Reading a nanobody interface with MepB, candidate by candidate

Target, the Sphingobacterium MepB protein (possibly one domain of it): MIKELKQLGEILSKNITNLTEDKDCAGYFGFNFQLDQRNIKFRKAKITPTKVGQFVTLWKRDAQGQTTAFTADDAIDYYIIAAEQEPHAGLFVFPKQVLIDRQILTTAQKEGKRGFRVYPDWSITQNKQATQSKNWQGQYFIDLRIPTQEIKEKLTAILQMS

Starting nanobody: EVQLVESGGGLVQPGGSLRLSCAASGRTSGITEMAWYRQAPGKGRELVAGINDYGDTNYADSVKGRFTISRDNAKNTLYLQMNSLRPEDTAVYYCVAFVPVRTGPYAPYSKFIKYWGQGTLVTVSS

Predicted structure:
């Protein structure tokens, strides 16, 4: 089990169940699981050498084997994107509705994206568009180097746990 | 273990166009990003444009709207279409391939080996 999934279960004192690897996204460490009855899709973003932030793919295959964005109607409640750049580590915990609002998931009105860029708190953005993305993403970002109780409180709030 | 061969450089008048190509060979399956860098006389190398294996592109501000990076995955070839060329675009242009270094089974790609081509000279002059 990768370290981020292990940390998530330990911090919340919850079992990760129905864990399956998404082999089509092995390069981005794709996993699907349940946490306290929530359906979660997990990815780990990659550093790209020429551009600030990190890139993550977020796609599935349709019945014809073609890549397509995830949709608003998929049975996924949260998308968790891990980011690491030694010594920094963090998690983006995106509720589905946030990715709908940002047009990352396909809706009836607009096709979503097969991948997008994430900006952890430690990334220094220089242009307006990247800074705007960093700002909205930051509401769902959790720095894994802060005290464990603060991490637990933020995770519990975003995941709407009691 | 990656070899890069650039072509397409030359002399061109201001306002003209050139198309650079870079053929990659060897162990190309490990390449996750390719880029063009340039070095003007008396200056350091600077990024011109990059493209990753999912088609996400990055451009230096000085070339946005004039240059287009593209990649033919079937031919392992990187292109740079350069339009509206200016004297300040005069430089040696280098093709670069980035191959990530693994440090563990689930370690993030935080370090890259860079493979450089020999460079191709672009001169923009009347």
């Amino acid at each position: 089990m990768i370290k981020e999934l292990k940390q998530l279960g330990e911090i919340l004192s919850k079992n990760i169940t129905n864990l399956t690897e998404d082999k089509d996204c092995a390069g981005y460490f794709g996993f699907n699981f349940q946490l306290d009855q929530r359906n979660i899709k997990f990815r780990k973003a990659k550093i790209t050498p020429t551009k600030v932030g990190q890139f993550v793919t977020l796609w599935k295959r349709d019945a014809q084997g073609q890549t397509t964005a995830f949709t608003a109607d998929d049975a996924i409640d949260y998308y968790i994107i891990a980011a690491e750049q030694e010594p920094h580590a963090g998690l983006f915990v995106f509720p589905k509705q946030v990715l709908i609002d940002r047009q990352i998931l396909t809706t009836a009105q607009k096709e979503g994206k097969r991948g997008f860029r994430v900006y952890p708190d430690w990334s220094i953005t220089q242009n307006k568009q990247a800074t705007q993305s960093k700002n909205w993403q930051g509401q769902y970002f959790i720095d894994l180097r802060i005290p464990t109780q603060e991490i637990k409180e933020k995770l519990t709030a975003i995941l709407q746990m009691s | 273990e990656v070899q890069l061969v650039e072509s397409g450089g030359g002399l061109v008048q201001p306002g003209g166009s050139l198309r650079l190509s870079c053929a990659a060979s060897g162990r190309t399956s490990g390449i996750t990003e390719m880029a063009w860098y340039r070095q003007a006389p008396g200056k350091g190398r600077e990024l011109v444009a990059g493209i990753n294996d999912y088609g996400d592109t990055n451009y230096a501000d000085s070339v946005k709207g004039r240059f287009t990076i593209s990649r033919d995955n079937a031919k392992n070839t990187l292109y740079l279409q350069m339009n509206s060329l200016r004297p300040e675009d005069t430089a040696v242009y280098y093709c670069v391939a980035f191959v990530p270094v693994r440090t563990g089974p689930y370690a993030p790609y935080s370090k890259f080996i860079k493979y450089w081509g020999q460079g191709t000279l672009v001169t923009v002059s009347s």

Numbering runs sequentially along each chain, with no antibody scheme. The site includes the target's I47 to K51 loop and nearby strand residues such as F55 and R117. At the start, binder E33 and F98 lie against target P49 and T50, binder D56 pairs with target K51 and R117, and CDR3 extends toward target F29 and E84. Every structure and binding effect described here is computed, not measured.

1. Should F112W go into the affinity-maturation round? Yes; it is predicted to boost binding. In CDR3, phenylalanine rests against target I47 and P49, and tryptophan keeps those contacts while reaching T48. Its larger ring probably covers the loop more fully. W112 is carried forward.

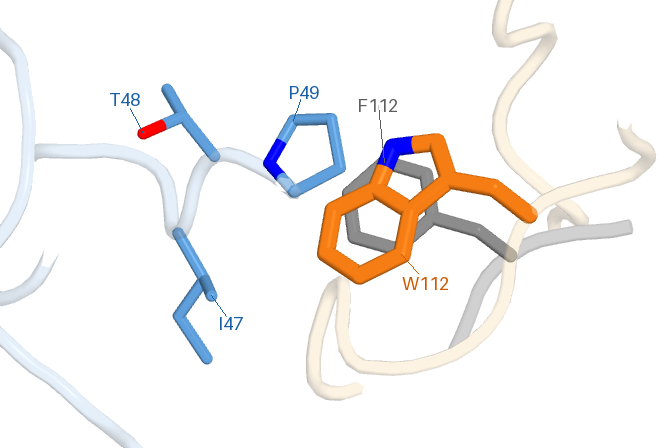
F112W beside target I47, T48 and P49, with the old side chain gray, the new one orange and target residues blue. Dashes in these pictures mark polar contacts in a single prediction; the text goes by what most predictions agree on, which may be fewer bonds.

2. Imagine a candidate that differs from the running best only by E33F. How would its affinity compare? It is predicted to be far lower. The CDR1 glutamate lies against target P49 and T50 and hydrogen-bonds to T50, whereas the candidate has no reliable bound structure. A bulky ring that cannot make that bond plausibly suits this spot poorly.

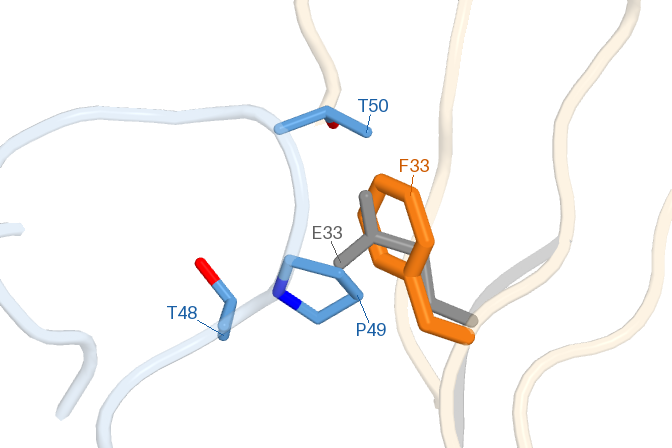
E33F with target T48, P49 and T50.

3. What is the effect of F98L on binding? Strongly unfavourable, in the prediction. This CDR3 phenylalanine sits against target P49 and T50, and with leucine the binder cannot be placed with confidence. Aromatic faces pack well against proline, so hydrophobicity alone may not be enough here.

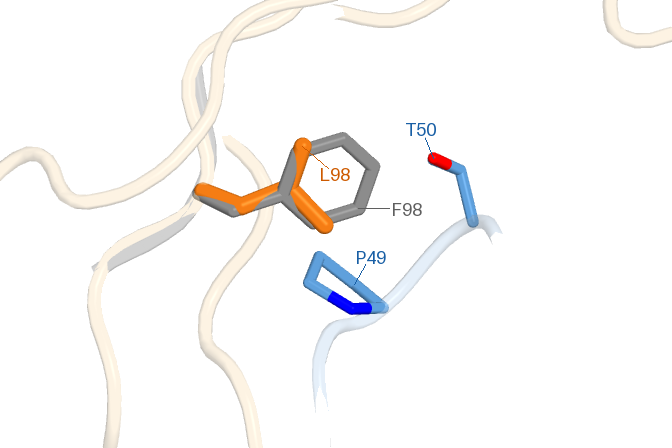
F98L, laid onto the earlier design's pose, with target P49 and T50.

4. How does Y109A fare against the running best? It is expected to roughly match it. The CDR3 tyrosine leans on target K46, while alanine only grazes target I47. The ring apparently contributes little, but removing it brings no gain, so Y109 stays.

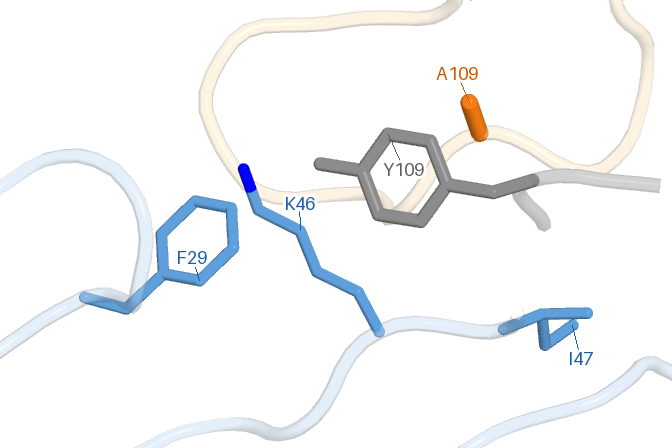
Y109A near target F29, K46 and I47.

5. Should T57E+F98L+Y106E+W112M go forward? No; it is predicted to undermine binding severely, and its placement is uncertain. In the running best, binder T57 makes a backbone hydrogen bond to target K51, binder Y106 touches target I2, K3, F29 and K44, and binder F98 and W112 cover the loop. F98L was very damaging alone and could suffice to explain this, so the other substitutions cannot be judged.

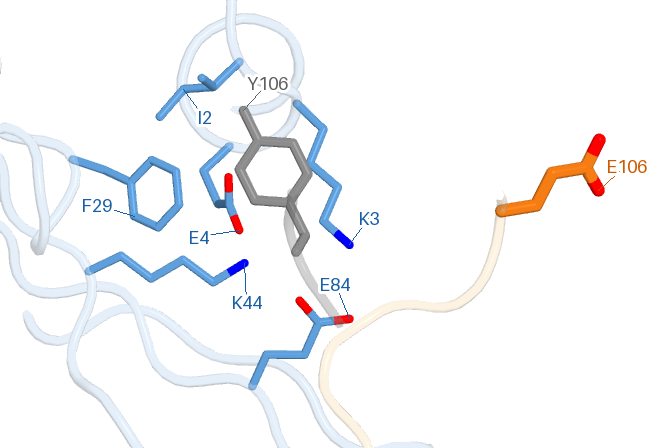
Y106E, laid onto the earlier design's pose, with target I2, K3, E4, F29, K44 and E84.

6. Suppose the only change is D56Q. How would affinity compare? Computed affinity is much lower. The CDR2 aspartate forms salt bridges with target K51 and R117 and touches F55; with glutamine, no dependable complex emerges. A neutral amide probably cannot replace a negative charge beside these basic residues.

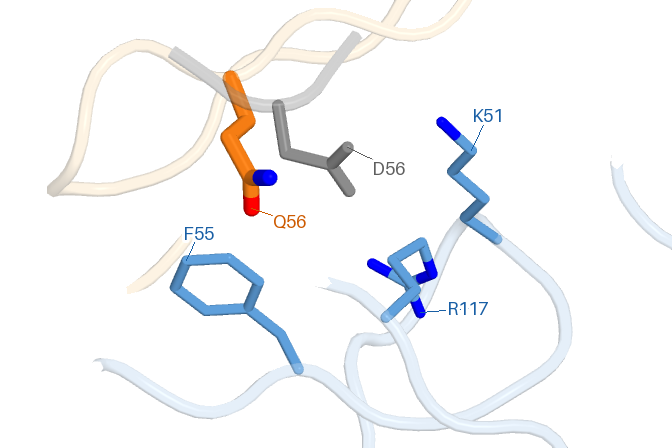
D56Q with target K51, F55 and R117.

7. How would you characterise N52I? Favourable: predicted binding improves. The CDR2 asparagine hardly reaches target F55, whereas isoleucine settles against F55 and T48. Elsewhere, binder E33 gains a hydrogen bond to the target T50 backbone, and binder Y54 gains packing and a hydrogen bond with target W59. A nonpolar side chain likely suits the F55 ring better. I52 joins W112 in the running best.

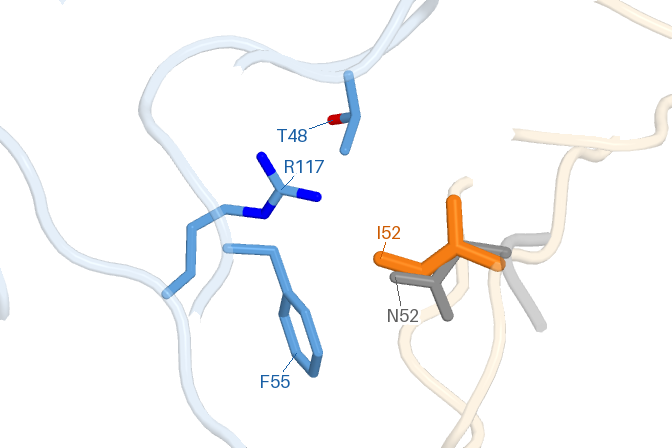
N52I with target T48, F55 and R117.

8. How does D56M+F98L+P105V+A107W measure up? It is predicted to underperform badly, with no trustworthy bound arrangement. It removes the charge facing target K51 and R117 and the ring on target P49 and T50, each already a costly loss. In CDR3, P105 only brushed target F29 and A107 had no steady contact, and the effect of replacing them cannot be separated out.

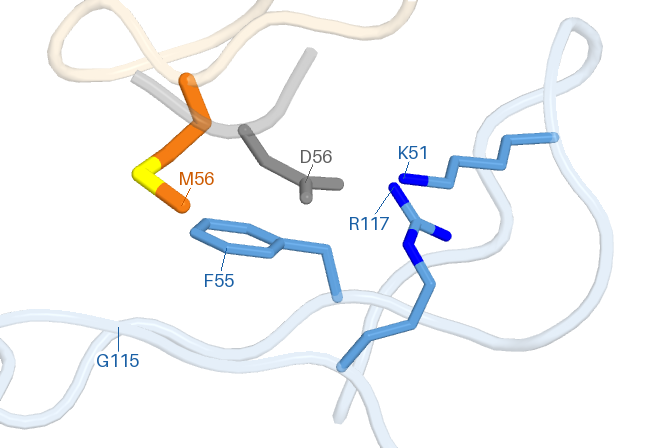
D56M with target K51, F55, G115 and R117.

9. Does P108V belong in the maturation round? It is optional; modelled binding seems unaffected. The CDR3 proline rests on target K44 and E84, while valine just skims E84. This packing appears to matter little, and the running best keeps proline.

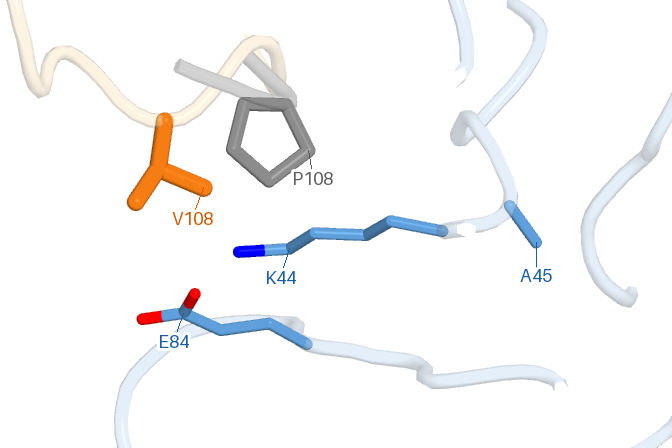
P108V near target K44, A45 and E84.

10. Picture the running best with N58T alone. Where would its affinity lie? Lower, by prediction. The CDR2 asparagine hydrogen-bonds to the backbone and side chain of target T50 and lies against K51. Threonine touches those residues without the bonds, and binder Y54 loses contact with target R114. The longer amide probably has the reach and geometry that T50 requires.

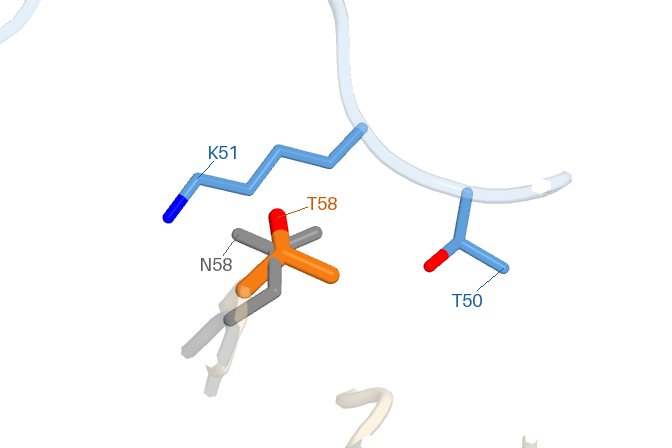
N58T with target T50 and K51.

11. What does D56E do to binding? The computed effect is about neutral. Glutamate keeps the salt bridges to target K51 and R117 and the contact with F55, suggesting that charge matters more than length. Binder E33's bond to the target T50 backbone and binder Y54's contacts with target W59 disappear at no evident net cost. The running best is unchanged.

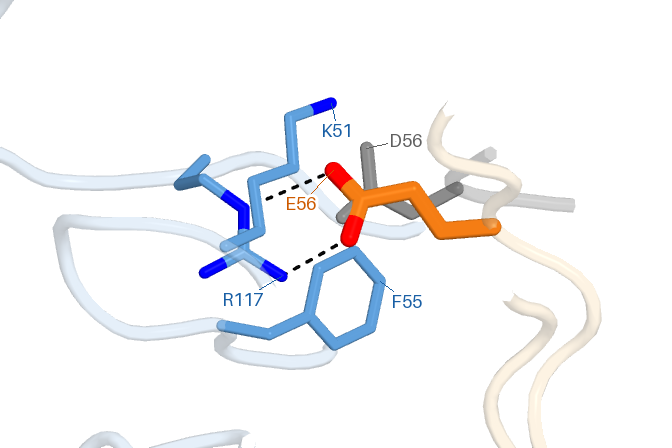
D56E with target K51, F55 and R117.

12. How does I52T perform against the running best? It is expected to fall far short. Threonine still meets target T48 but loses F55, and binder Y54 trades target W59 for Y28. Binder E33 also loses its bond to the target backbone. Since candidate 11 tolerated those secondary losses, the missing nonpolar contact with F55 is the likelier cause, though the contacts do not fully explain so large a drop.

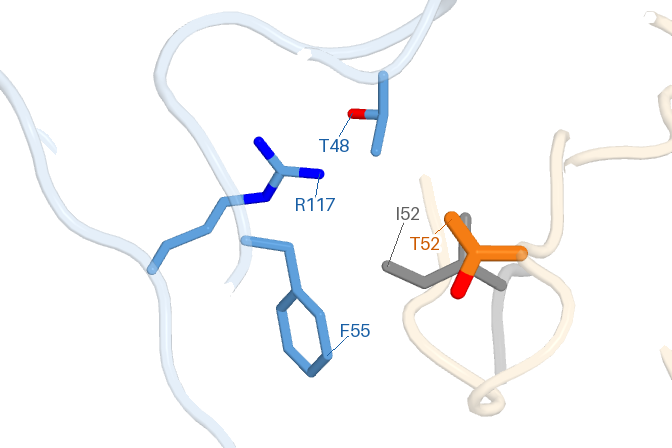
I52T with target T48, F55 and R117.

13. Should E33L+N58T+Y106M+W112I be taken up? No; predicted binding suffers greatly, and the binder finds no convincing position. The candidate replaces the side chains that hydrogen-bond to target T50, along with the rings on target F29 and I47 to P49. Only N58T has been tried alone, so the blame cannot be apportioned.

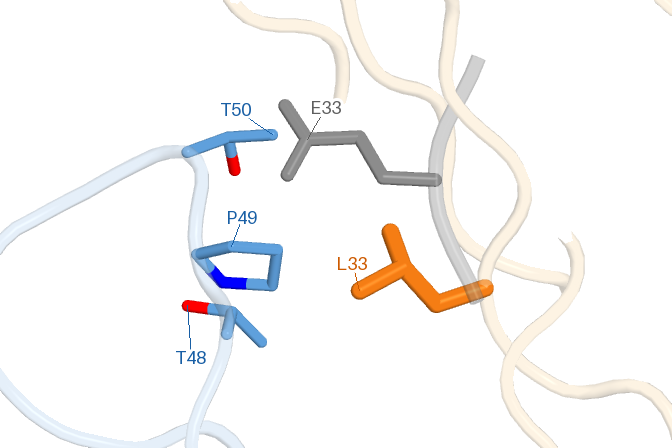
E33L with target T48, P49 and T50.

14. Imagine making T32S+E33D+D56E+W112F together. How would affinity compare? It is modelled as lower. In CDR1, S32 loses a glancing contact with target P49, and the shorter D33 keeps P49 but no longer bonds to T50. Binder E56 retains the salt bridges, F112 gives up target T48, and binder Y54 leaves target W59 and R114. Undoing F112W and losing the T50 bonds are both plausible contributors.

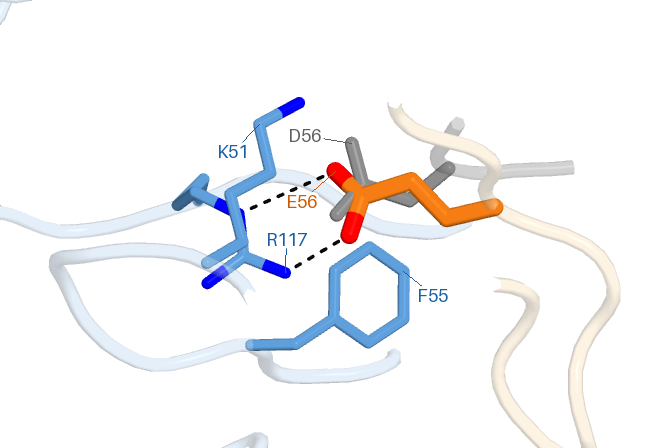
D56E beside target K51, F55 and R117.

15. What is the effect of D53E+Y54F+D56E+P108V? Favourable: binding is predicted to improve. In CDR2, D53 only grazed target F55, but the longer E53 packs against F55 and Y28 and hydrogen-bonds to Y28. Binder F54 stays on target T57, W59 and R114, giving up F55 and the hydrogen bond to W59. Binder E56 keeps the salt bridges and adds packing on target R117, while binder V108 keeps target E84 but not K44. D56E and P108V were neutral alone, which makes E53's new contacts an attractive explanation, though no candidate isolates them. All four substitutions are carried forward.

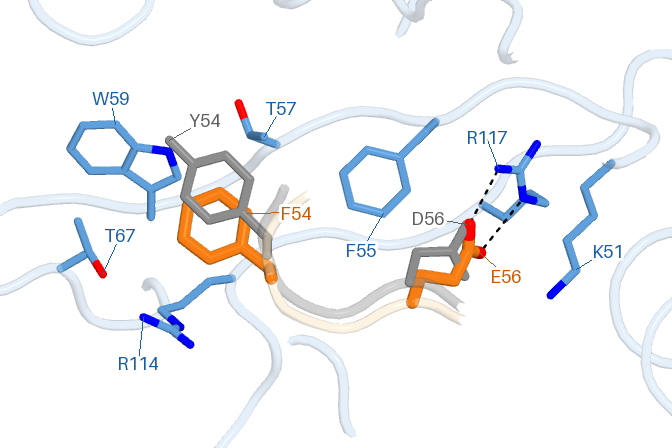
Y54F and D56E with target K51, F55, T57, W59, R114 and R117.

16. How does I52R+F54L+N58D+Y109I compare with the running best? It is predicted to do far worse. Binder R52 gains a hydrogen bond to target T50 but leaves F55 and brings positive charge close to R117. Binder L54 only skims target F55 and T57, abandoning W59 and R114. Binder D58 exchanges its bonds to target T50 for a salt bridge with K51, while binder position 109 remains marginal. Repulsion and lost contacts probably outweigh the gains, with no single culprit established.

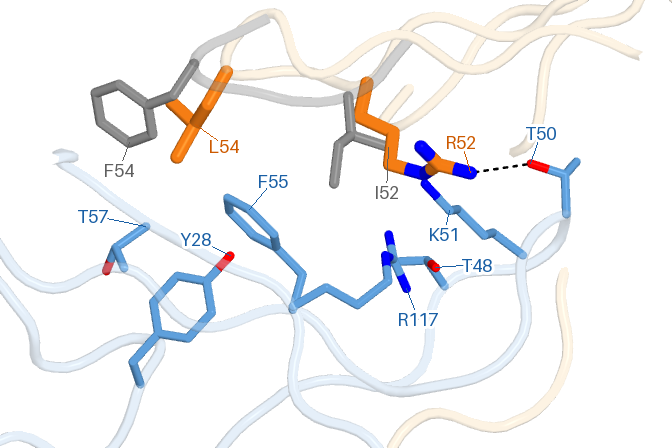
I52R and F54L with target Y28, T48, T50, K51, F55, T57 and R117.

17. Should E33D+E56A+F98Y+Y106W enter the maturation round? No; it is computed to weaken binding sharply. Binder D33 loses target T50, binder A56 cannot pair with target K51 and R117, and binder E53 loses its hold on target Y28 and F55. In CDR3, Y98 stays on target P49 and T50, and W106 touches target I2 as well as F29. The missing charge at 56 is a likely contributor, in keeping with D56Q.

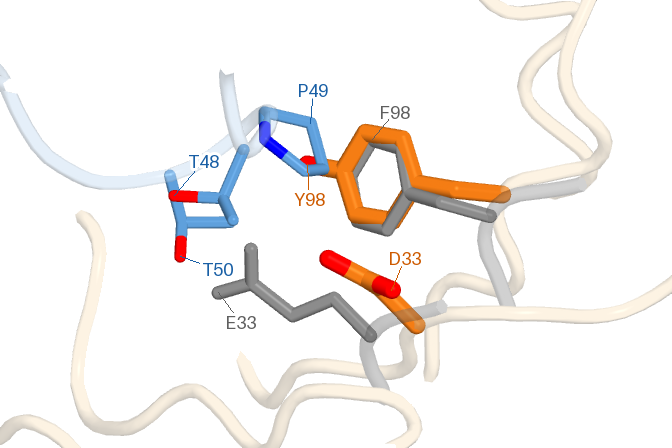
E33D and F98Y with target T48, P49 and T50.

The best design overall is candidate 15, which carries N52I+D53E+Y54F+D56E+P108V+F112W. It is predicted to bind far better than the starting nanobody, with a confidently modelled interface.

Final sequence: EVQLVESGGGLVQPGGSLRLSCAASGRTSGITEMAWYRQAPGKGRELVAGIIEFGETNYADSVKGRFTISRDNAKNTLYLQMNSLRPEDTAVYYCVAFVPVRTGPYAVYSKWIKYWGQGTLVTVSS

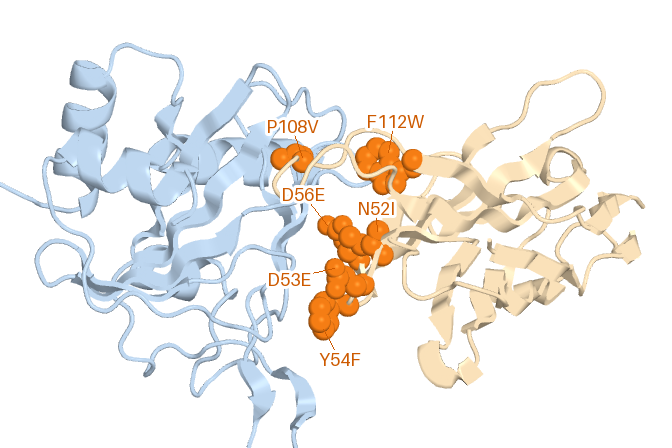
The whole final complex, with the target pale blue, the binder pale orange and the side chains that differ from the start as orange spheres.

What, then, does MepB want from a binder? The predictions favour a close grip on the target's I47 to K51 loop: aromatic rings at binder 98 and 112 against P49, with tryptophan preferred at 112, and binder E33 and N58 hydrogen-bonding to target T50. Beside the loop, they favour either acid at binder 56 for target K51 and R117, and a nonpolar isoleucine at binder 52 for target F55. Binder E53 on target Y28 and binder F54 on target T57, W59 and R114 are supported only as part of a combination. Binder positions 108 and 109 appear tolerant.

The predictions argue against neutralising binder 56, replacing the ring at 98 with leucine, putting a bulky hydrophobe at 33, shortening 58 to threonine, or placing a polar side chain, and probably a positive one, at 52.